# Nanobody substitutions at the surface of a transcriptional regulator

The target was the C-terminal region of a transcriptional regulatory protein from Alicyclobacillaceae.

Target sequence: MMWVQRGVNSIVEQPWKIHLGPNVYLDLRQEAVVRDGMVRNLSRLQFRLLHFLAQHLNTPVSTESLIEYVWGQTWVSRDELYVYISRIKRILEIDPTRPDHLLTVRGYGYLLRTEPPNYIPNMNRDG

Starting nanobody: QVQLVETGGGLVQPGGSLRLSCTASGFTIRSAQMNWVRQAPGKGLEWLSGIIPYLDFTYYADSVKGRFTISRDNAKNTLYLQMNSLQPDDTAVYFCARAKDGHDDYDDDYWGQGTQVTVSS

The two are predicted to dock like this:
């Protein structure tokens, strides 16, 4: 079992949870996104991809690095990666067309970020 | 409503510099992924540079890396493109654009009208 602390040390959170915001985290044990207490499962490849981005949280990752990590040096196109990212957005985001967390970095790759300062739910965002 | 207005274009000699400005209204520029794109005569759109919302990451197409610098002034709600070492093949209409997150790599939902840059002797 990974270490877990309780009691006076309850500020040490569960290490299998990677928090993206107050109501959303990646659960490494379940291989799932948990949002507002609802578990949304990821496939093995979706989990590998999202977990790698989470290991570089708030730092963009290049398309080439993502393809190499998830598929090794196999023949996966940028378009195929886009399809996987799009499917993850549908699982992770309230509105995949206006994502809060998983962003395309045009001409480079992808970014998984925590909630921005002064967070407003996607449907009420000022821009 | 969302509006983007580009200014700062003009005629410049080879090796010269220009700074383009893009003033946004209807949204906070800090909160959006913003891009500079150009279209040379008779050619398609070429993405040049982008800046990530809330983070200080900037990134560039190989064709302009080292010569162009994207930046923003959040207090003025304005995006900039500093262009140095300009050459005739940089001649184009330059647009700023707000990315439409979550769809395609090159899908922008709001564009300015563009500003003409002409590099000629």
């Amino acid at each position: 079992m990974m270490w877990v602390q309780r009691g006076v040390n309850s500020i040490v959170e569960q290490p299998w949870k990677i928090h993206l915001g107050p109501n959303v985290y990646l659960d490494l044990r379940q291989e799932a996104v948990v949002r507002d207490g609802m578990v949304r499962n990821l496939s093995r490849l979706q989990f590998r991809l999202l977990h790698f981005l989470a290991q570089h949280l708030n730092t963009p990752v290049s398309t080439e690095s993502l393809i190499e990590y998830v598929w090794g040096q196999t023949w996966v196109s940028r378009d195929e990666l886009y399809v996987y990212i799009s499917r993850i957005k549908r699982i992770l985001e309230i509105d995949p067309t206006r994502p809060d967390h998983l962003l395309t970095v045009r001409g480079y790759g992808y970014l998984l970020r925590t909630e921005p300062p002064n967070y407003i739910p996607n449907m009420n965002r000022d821009g | 409503q969302v509006q983007l207005v580009e200014t700062g274009g003009g005629l410049v000699q080879p090796g010269g510099s220009l700074r383009l400005s893009c003033t946004a209204s209807g949204f906070t520029i800090r909160s959006a992924q913003m891009n500079w794109v150009r279209q040379a005569p008779g050619k398609g759109l070429e993405w040049l540079s982008g800046i990530i919302p809330y983070l200080d990451f900037t990134y560039y197409a190989d064709s302009v890396k080292g010569r162009f610098t994207i930046s923003r002034d959040n207090a003025k709600n304005t995006l900039y493109l500093q262009m140095n070492s300009l050459q005739p093949d940089d001649t184009a209409v330059y647009f700023c654009a707000r990315a439409k997150d979550g769809h395609d790599d090159y899908d922008d939902d709001y564009w300015g009208q563009g500003t003409q840059v002409t590099v000629s002797s």

All structures were modelled, and every statement about binding is a prediction drawn from those models rather than a measurement.

## The CDR2 and CDR3 loops

The first variant, F57P+Y59Q+Y106E (numbered sequentially along the chain), removed two aromatic rings from the binder's CDR2 and one from CDR3. Their contacts were unknown, because the starting design, the initial baseline, could not be placed reliably on the target. Predicted binding was reduced. The variant could not be placed either, so no contact explained the loss.

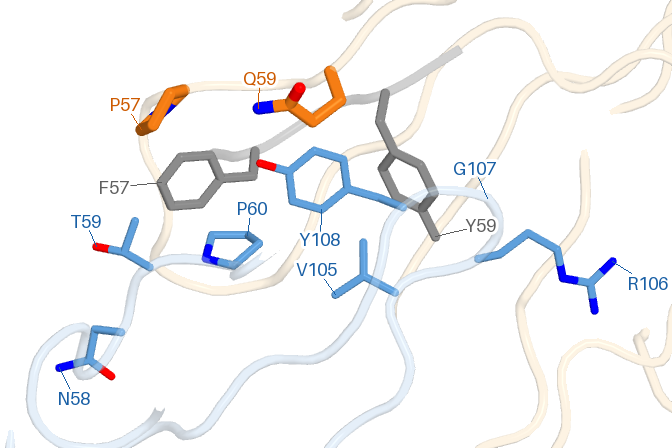
Y59Q and F57P near target P60, V105 and Y108, with old side chains in gray, new ones in orange and target residues in blue. The close-ups each come from a single predicted structure, whose polar contacts are dashed; a bond that most other predictions lack is treated as absent in the text.

D101L+D108Q+D109W replaced three CDR3 aspartates, also without known partners, with larger neutral residues. This variant came out behind in the prediction, and its position on the target remained uncertain.

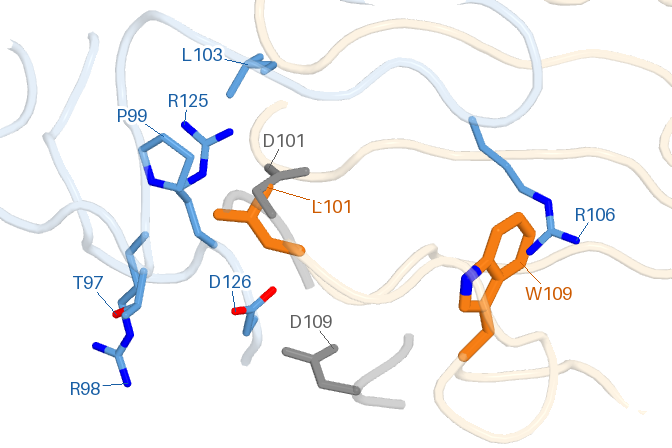
D101L and D109W with target T97, R98, R106 and R125.

Y54I+H103S+D107G exchanged a CDR2 ring for a branched aliphatic side chain and made two CDR3 residues smaller. The combination was expected to hurt binding, although the model offered no dependable interface to show why.

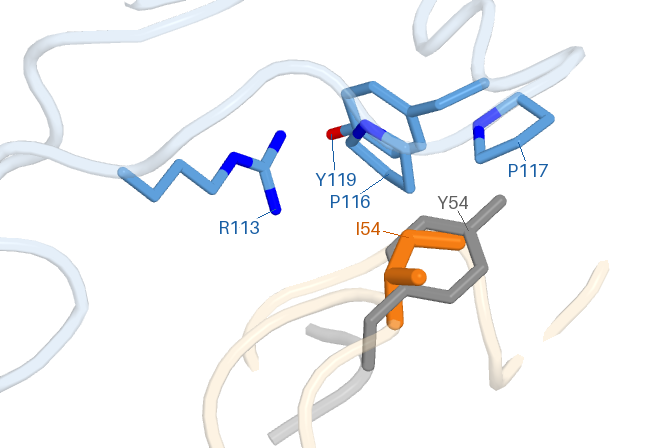
Y54I beside target R113, P116, P117 and Y119.

Y54I+Y106W+D107G repeated two of those substitutions, but kept binder H103 and enlarged the ring at position 106. Predicted binding was essentially unchanged from the baseline. The histidine, the tryptophan or both could account for the difference from the preceding variant, as neither complex was well defined.

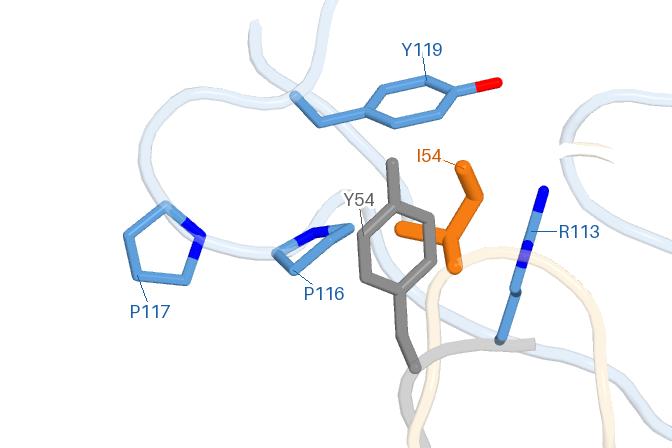
Y54I with target R113, P116, P117 and Y119.

Y54F+D105E was more conservative, removing a hydroxyl in CDR2 and lengthening an acidic side chain in CDR3. It came out about level in the prediction, still without a settled orientation, and the starting design remained the baseline.

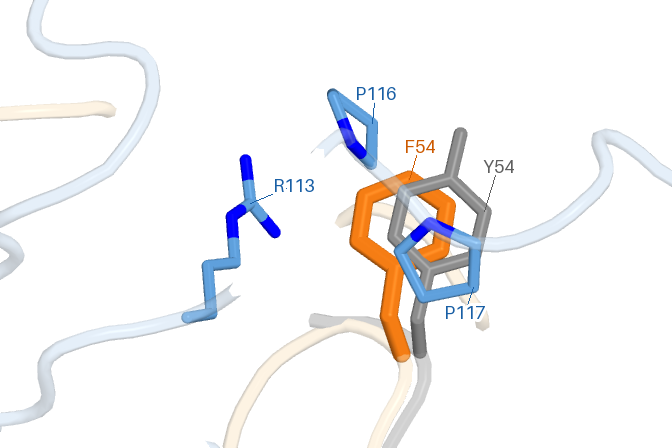
Y54F near target R113, P116 and P117.

In Y59Q+G102Y+Y106D, two tyrosines gave way to smaller polar residues, while a flexible CDR3 glycine became tyrosine. Predicted binding was reduced, with no reliable contacts to interpret. As in the first variant, binder Y59 and Y106 had been removed together, which suggested that at least one was useful.

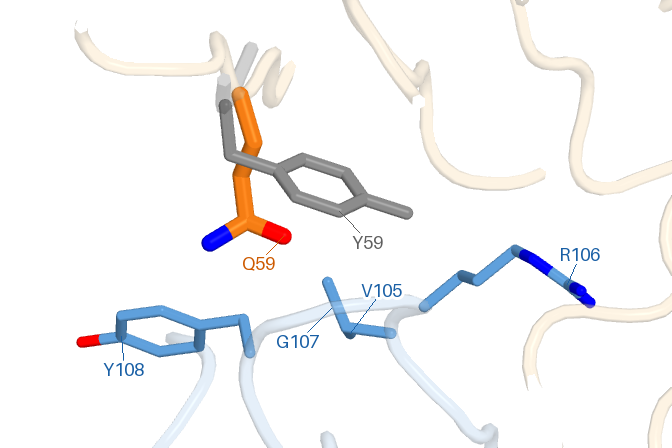
Y59Q alongside target V105, R106, G107 and Y108.

## CDR1 and its neighbouring loops

S31Y+N35E+F57Y added a ring and a negative charge to CDR1 and a hydroxyl to CDR2, at positions with no assignable contacts. Predicted binding was improved, and the variant became the baseline.

The nanobody now adopted a well-defined position. Binder E35 lay against target R106 and formed a salt bridge with it, binder Y57 rested on target P60, and binder Y31 grazed target N124. Pairing a carboxylate with the arginine plausibly helped to fix the orientation, although the three substitutions were not tested separately.

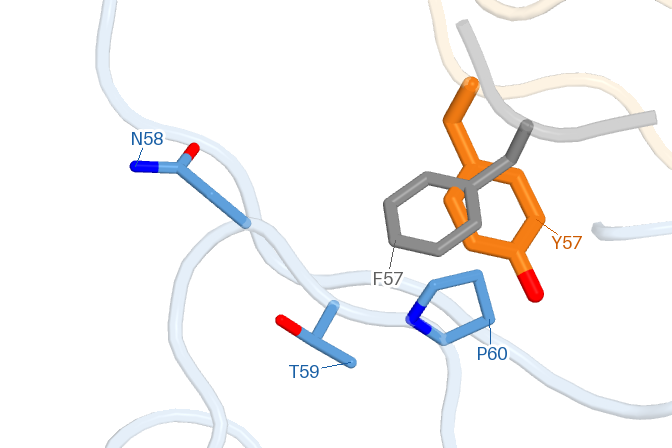
F57Y next to target N58, T59 and P60.

E35N+D101Y removed the charge paired with target R106 and replaced a CDR3 aspartate whose backbone was hydrogen-bonded to target T104. The variant fell far behind the new baseline in the prediction and could no longer be placed reliably. Loss of the salt bridge was a likely contributor, and a bulky ring at position 101 may have added to the cost.

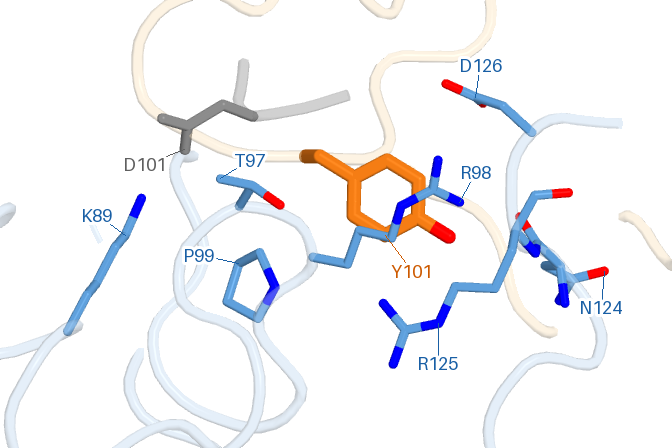
D101Y among target K89, T97, R98, P99 and R125.

E35N+Y54G+Y57F combined the same reversion with two CDR2 changes, deleting the ring that lay on target P116 and taking the hydroxyl from the ring on target P60. Predicted binding was reduced, though a defined complex survived.

Binder N35 only brushed target R106, G54 had no stable partner, and F57 stayed on target P60. Binder I52 gained packing against target P60 and V105, as did binder Y59 against target Y108, while binder H103 lost its packing on target Y82. The salt bridge thus appeared useful, but was not essential for placing the nanobody.

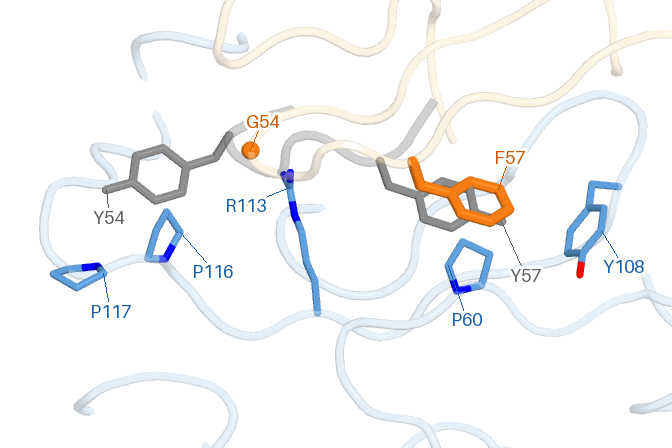
Y57F and Y54G with target P60, Y108, R113 and P116.

F27Q+Y31N+K100F altered three marginal contacts: F27 and Y31 in CDR1 skimmed target R125 and N124, respectively, and K100 in CDR3 skimmed target T97 and P99. The set was expected to hurt binding greatly, and the orientation became uncertain. Such light contacts did not explain so large a loss; the old residues may also have supported the loop conformations.

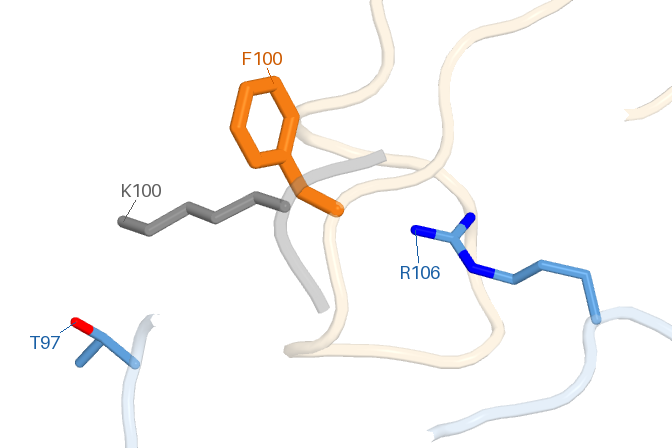
K100F with target T97 and R106.

F27Q+Y54V+D101Q changed one residue in each CDR, affecting the glancing contact with target R125, the ring on target P116 and the residue bonded through its backbone to target T104. Predicted binding was sharply reduced, leaving no trustworthy complex. Every variant replacing binder D101 had now fallen behind, consistent with a role for the aspartate, though other substitutions always accompanied its loss.

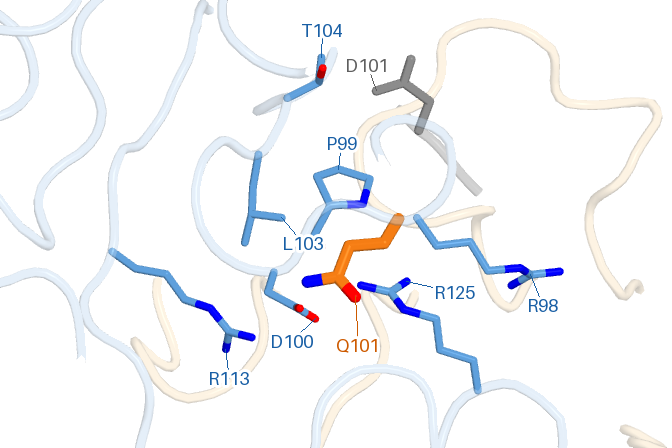
D101Q, laid onto the earlier design's pose, near target R98, P99, L103 and T104.

## Contacts along the target's strands and adjoining loops

I52M+D105Q replaced a CDR2 isoleucine that sat against target L111 and a CDR3 aspartate that formed a salt bridge with target R106. It came out far behind in the prediction, with no settled binding position. Flexible methionine may have fitted the hydrophobic strand surface less well than branched isoleucine, but its effect could not be separated from that of the lost charge.

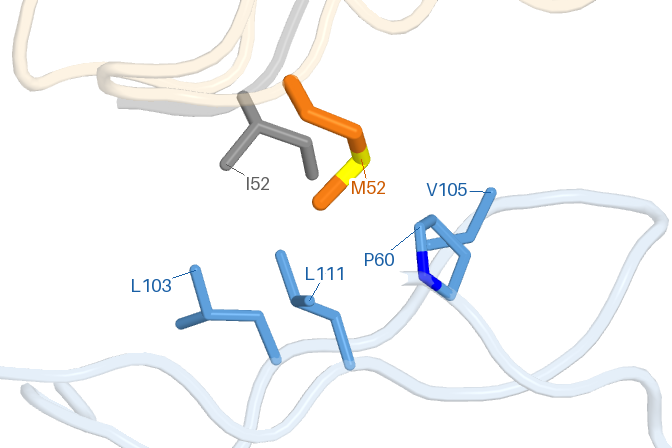
I52M amid target P60, L103, V105 and L111.

Y54D+L55G changed adjacent CDR2 residues, the tyrosine on target P116 and a leucine lying against target N58 and R113. Predicted binding was greatly improved, and both substitutions entered the baseline.

Binder D54 met target P116 and Y119, while G55 made only slight contact with target R113. Elsewhere, binder Y31 gained packing on target R125 and binder Y57 on target V105, although binder E35 lost its close packing against target R106. Removing bulk from CDR2 may have let neighbouring surfaces settle together. An acidic residue might also suit the vicinity of target R113, but no salt bridge was seen there.

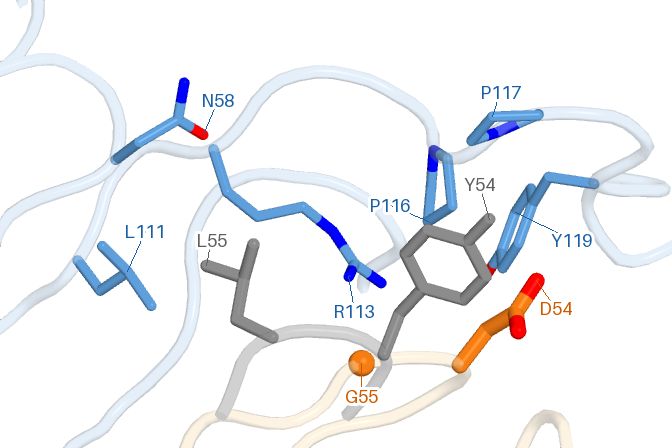
Y54D and L55G near target N58, R113, P116 and Y119.

Y57M+K100R replaced the ring spanning target P60 and V105, together with the lysine that now grazed target T97 and R98. The pair was expected to hurt binding and was not retained.

Binder M57 kept both partners and added target L111, R100 lightly touched target T97, and binder D101 gained a hydrogen bond to target T104. These contacts did not explain the decline. A flat ring may suit the proline surface better than a flexible chain, or arginine may have fitted poorly at position 100.

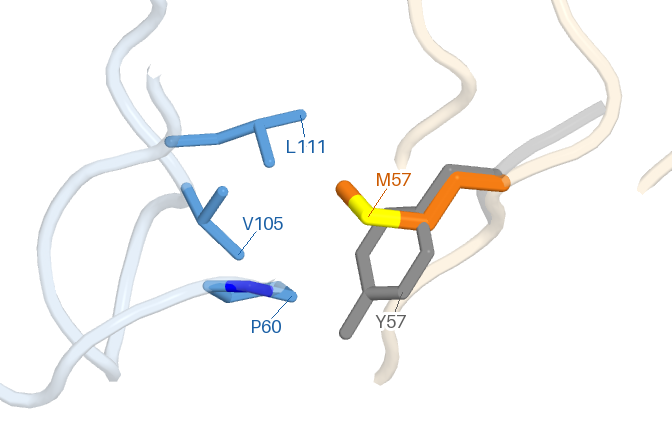
Y57M with target P60, V105 and L111.

I29L+D56G+D105N made one substitution in each CDR, at residues with no persistent target contact in the current baseline. The variant came out ahead in the prediction and was carried forward as the baseline.

None of the new residues engaged the target steadily. Binder D101 gained a hydrogen bond to target T104, but that bond had also appeared in the preceding variant, so it was no guarantee of improvement. An indirect effect on loop shape or overall charge was plausible.

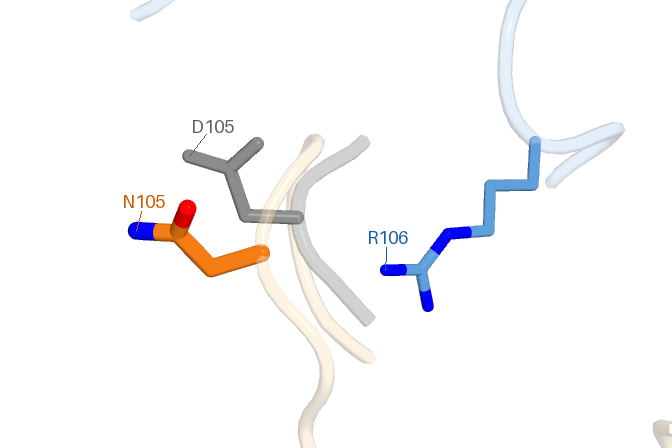
D105N with target R106.

Y31D+D54I+Y106D involved three contacting residues. Binder Y31 lay against target Y119, I120 and R125, hydrogen-bonding to the I120 backbone and, through its own backbone, to R125. Binder D54 rested on target P116, and binder Y106 on target R106. Predicted binding was greatly reduced, and the complex lost its defined arrangement. Aspartate probably could not replace the broad packing surface of either tyrosine, even beside an arginine, and isoleucine at position 54 may also have contributed.

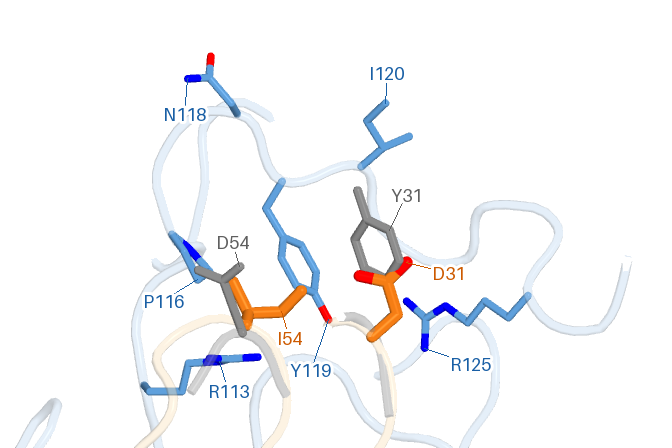
Y31D and D54I, laid onto the earlier design's pose, near target P116, Y119, I120 and R125.

## The interface as a whole

The best design was S31Y+N35E+F57Y+Y54D+L55G+I29L+D56G+D105N. It came out far ahead of the starting nanobody in the prediction, with a confidently modelled interface.

Final sequence: QVQLVETGGGLVQPGGSLRLSCTASGFTLRYAQMEWVRQAPGKGLEWLSGIIPDGGYTYYADSVKGRFTISRDNAKNTLYLQMNSLQPDDTAVYFCARAKDGHDNYDDDYWGQGTQVTVSS

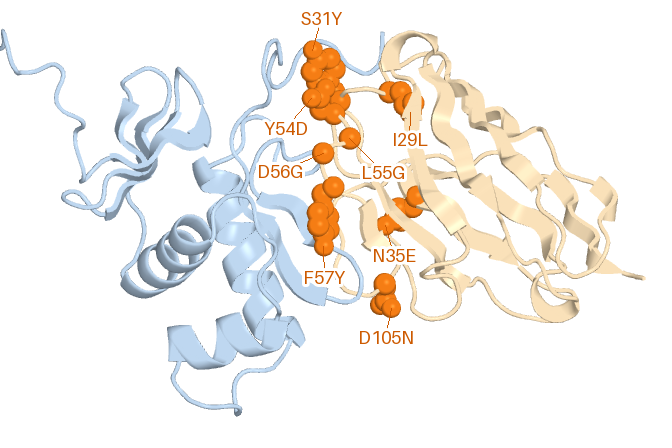
The final complex, with the target in pale blue, the binder in pale orange and side chains that differ from the start as orange spheres.

Around the target's L103–R106 segment, the predictions favored an acidic residue supported by hydrophobic and aromatic packing. Binder E35 paired with target R106, against which binder W47, Y59 and Y106 also lay. Binder I52 and P53 covered target L103, binder Y57 spanned target P60 and V105, and binder Q33 hydrogen-bonded to the backbone of target T104.

Along the target's C-terminal tail, they favored tyrosine at binder position 31, which supplied both packing and hydrogen bonds, aided by hydrogen bonds from binder G26, T28 and R30 to the target backbone and a salt bridge from binder R98 to target D126. Near target R113 and P116, the compact binder pair D54 and G55 was preferred to tyrosine and leucine. In CDR3, the favored design kept D101, which formed a salt bridge with target K89 and hydrogen bonds with target T97 and T104, flanked by binder K100 on target T97 and binder H103 on target Y82.

The predictions disfavored variants that neutralized binder E35 or D101, replaced K100, put methionine at position 52, or removed the rings at positions 31, 57, 59 and 106. Because every variant combined substitutions, these preferences were better supported for groups of changes than for any single residue.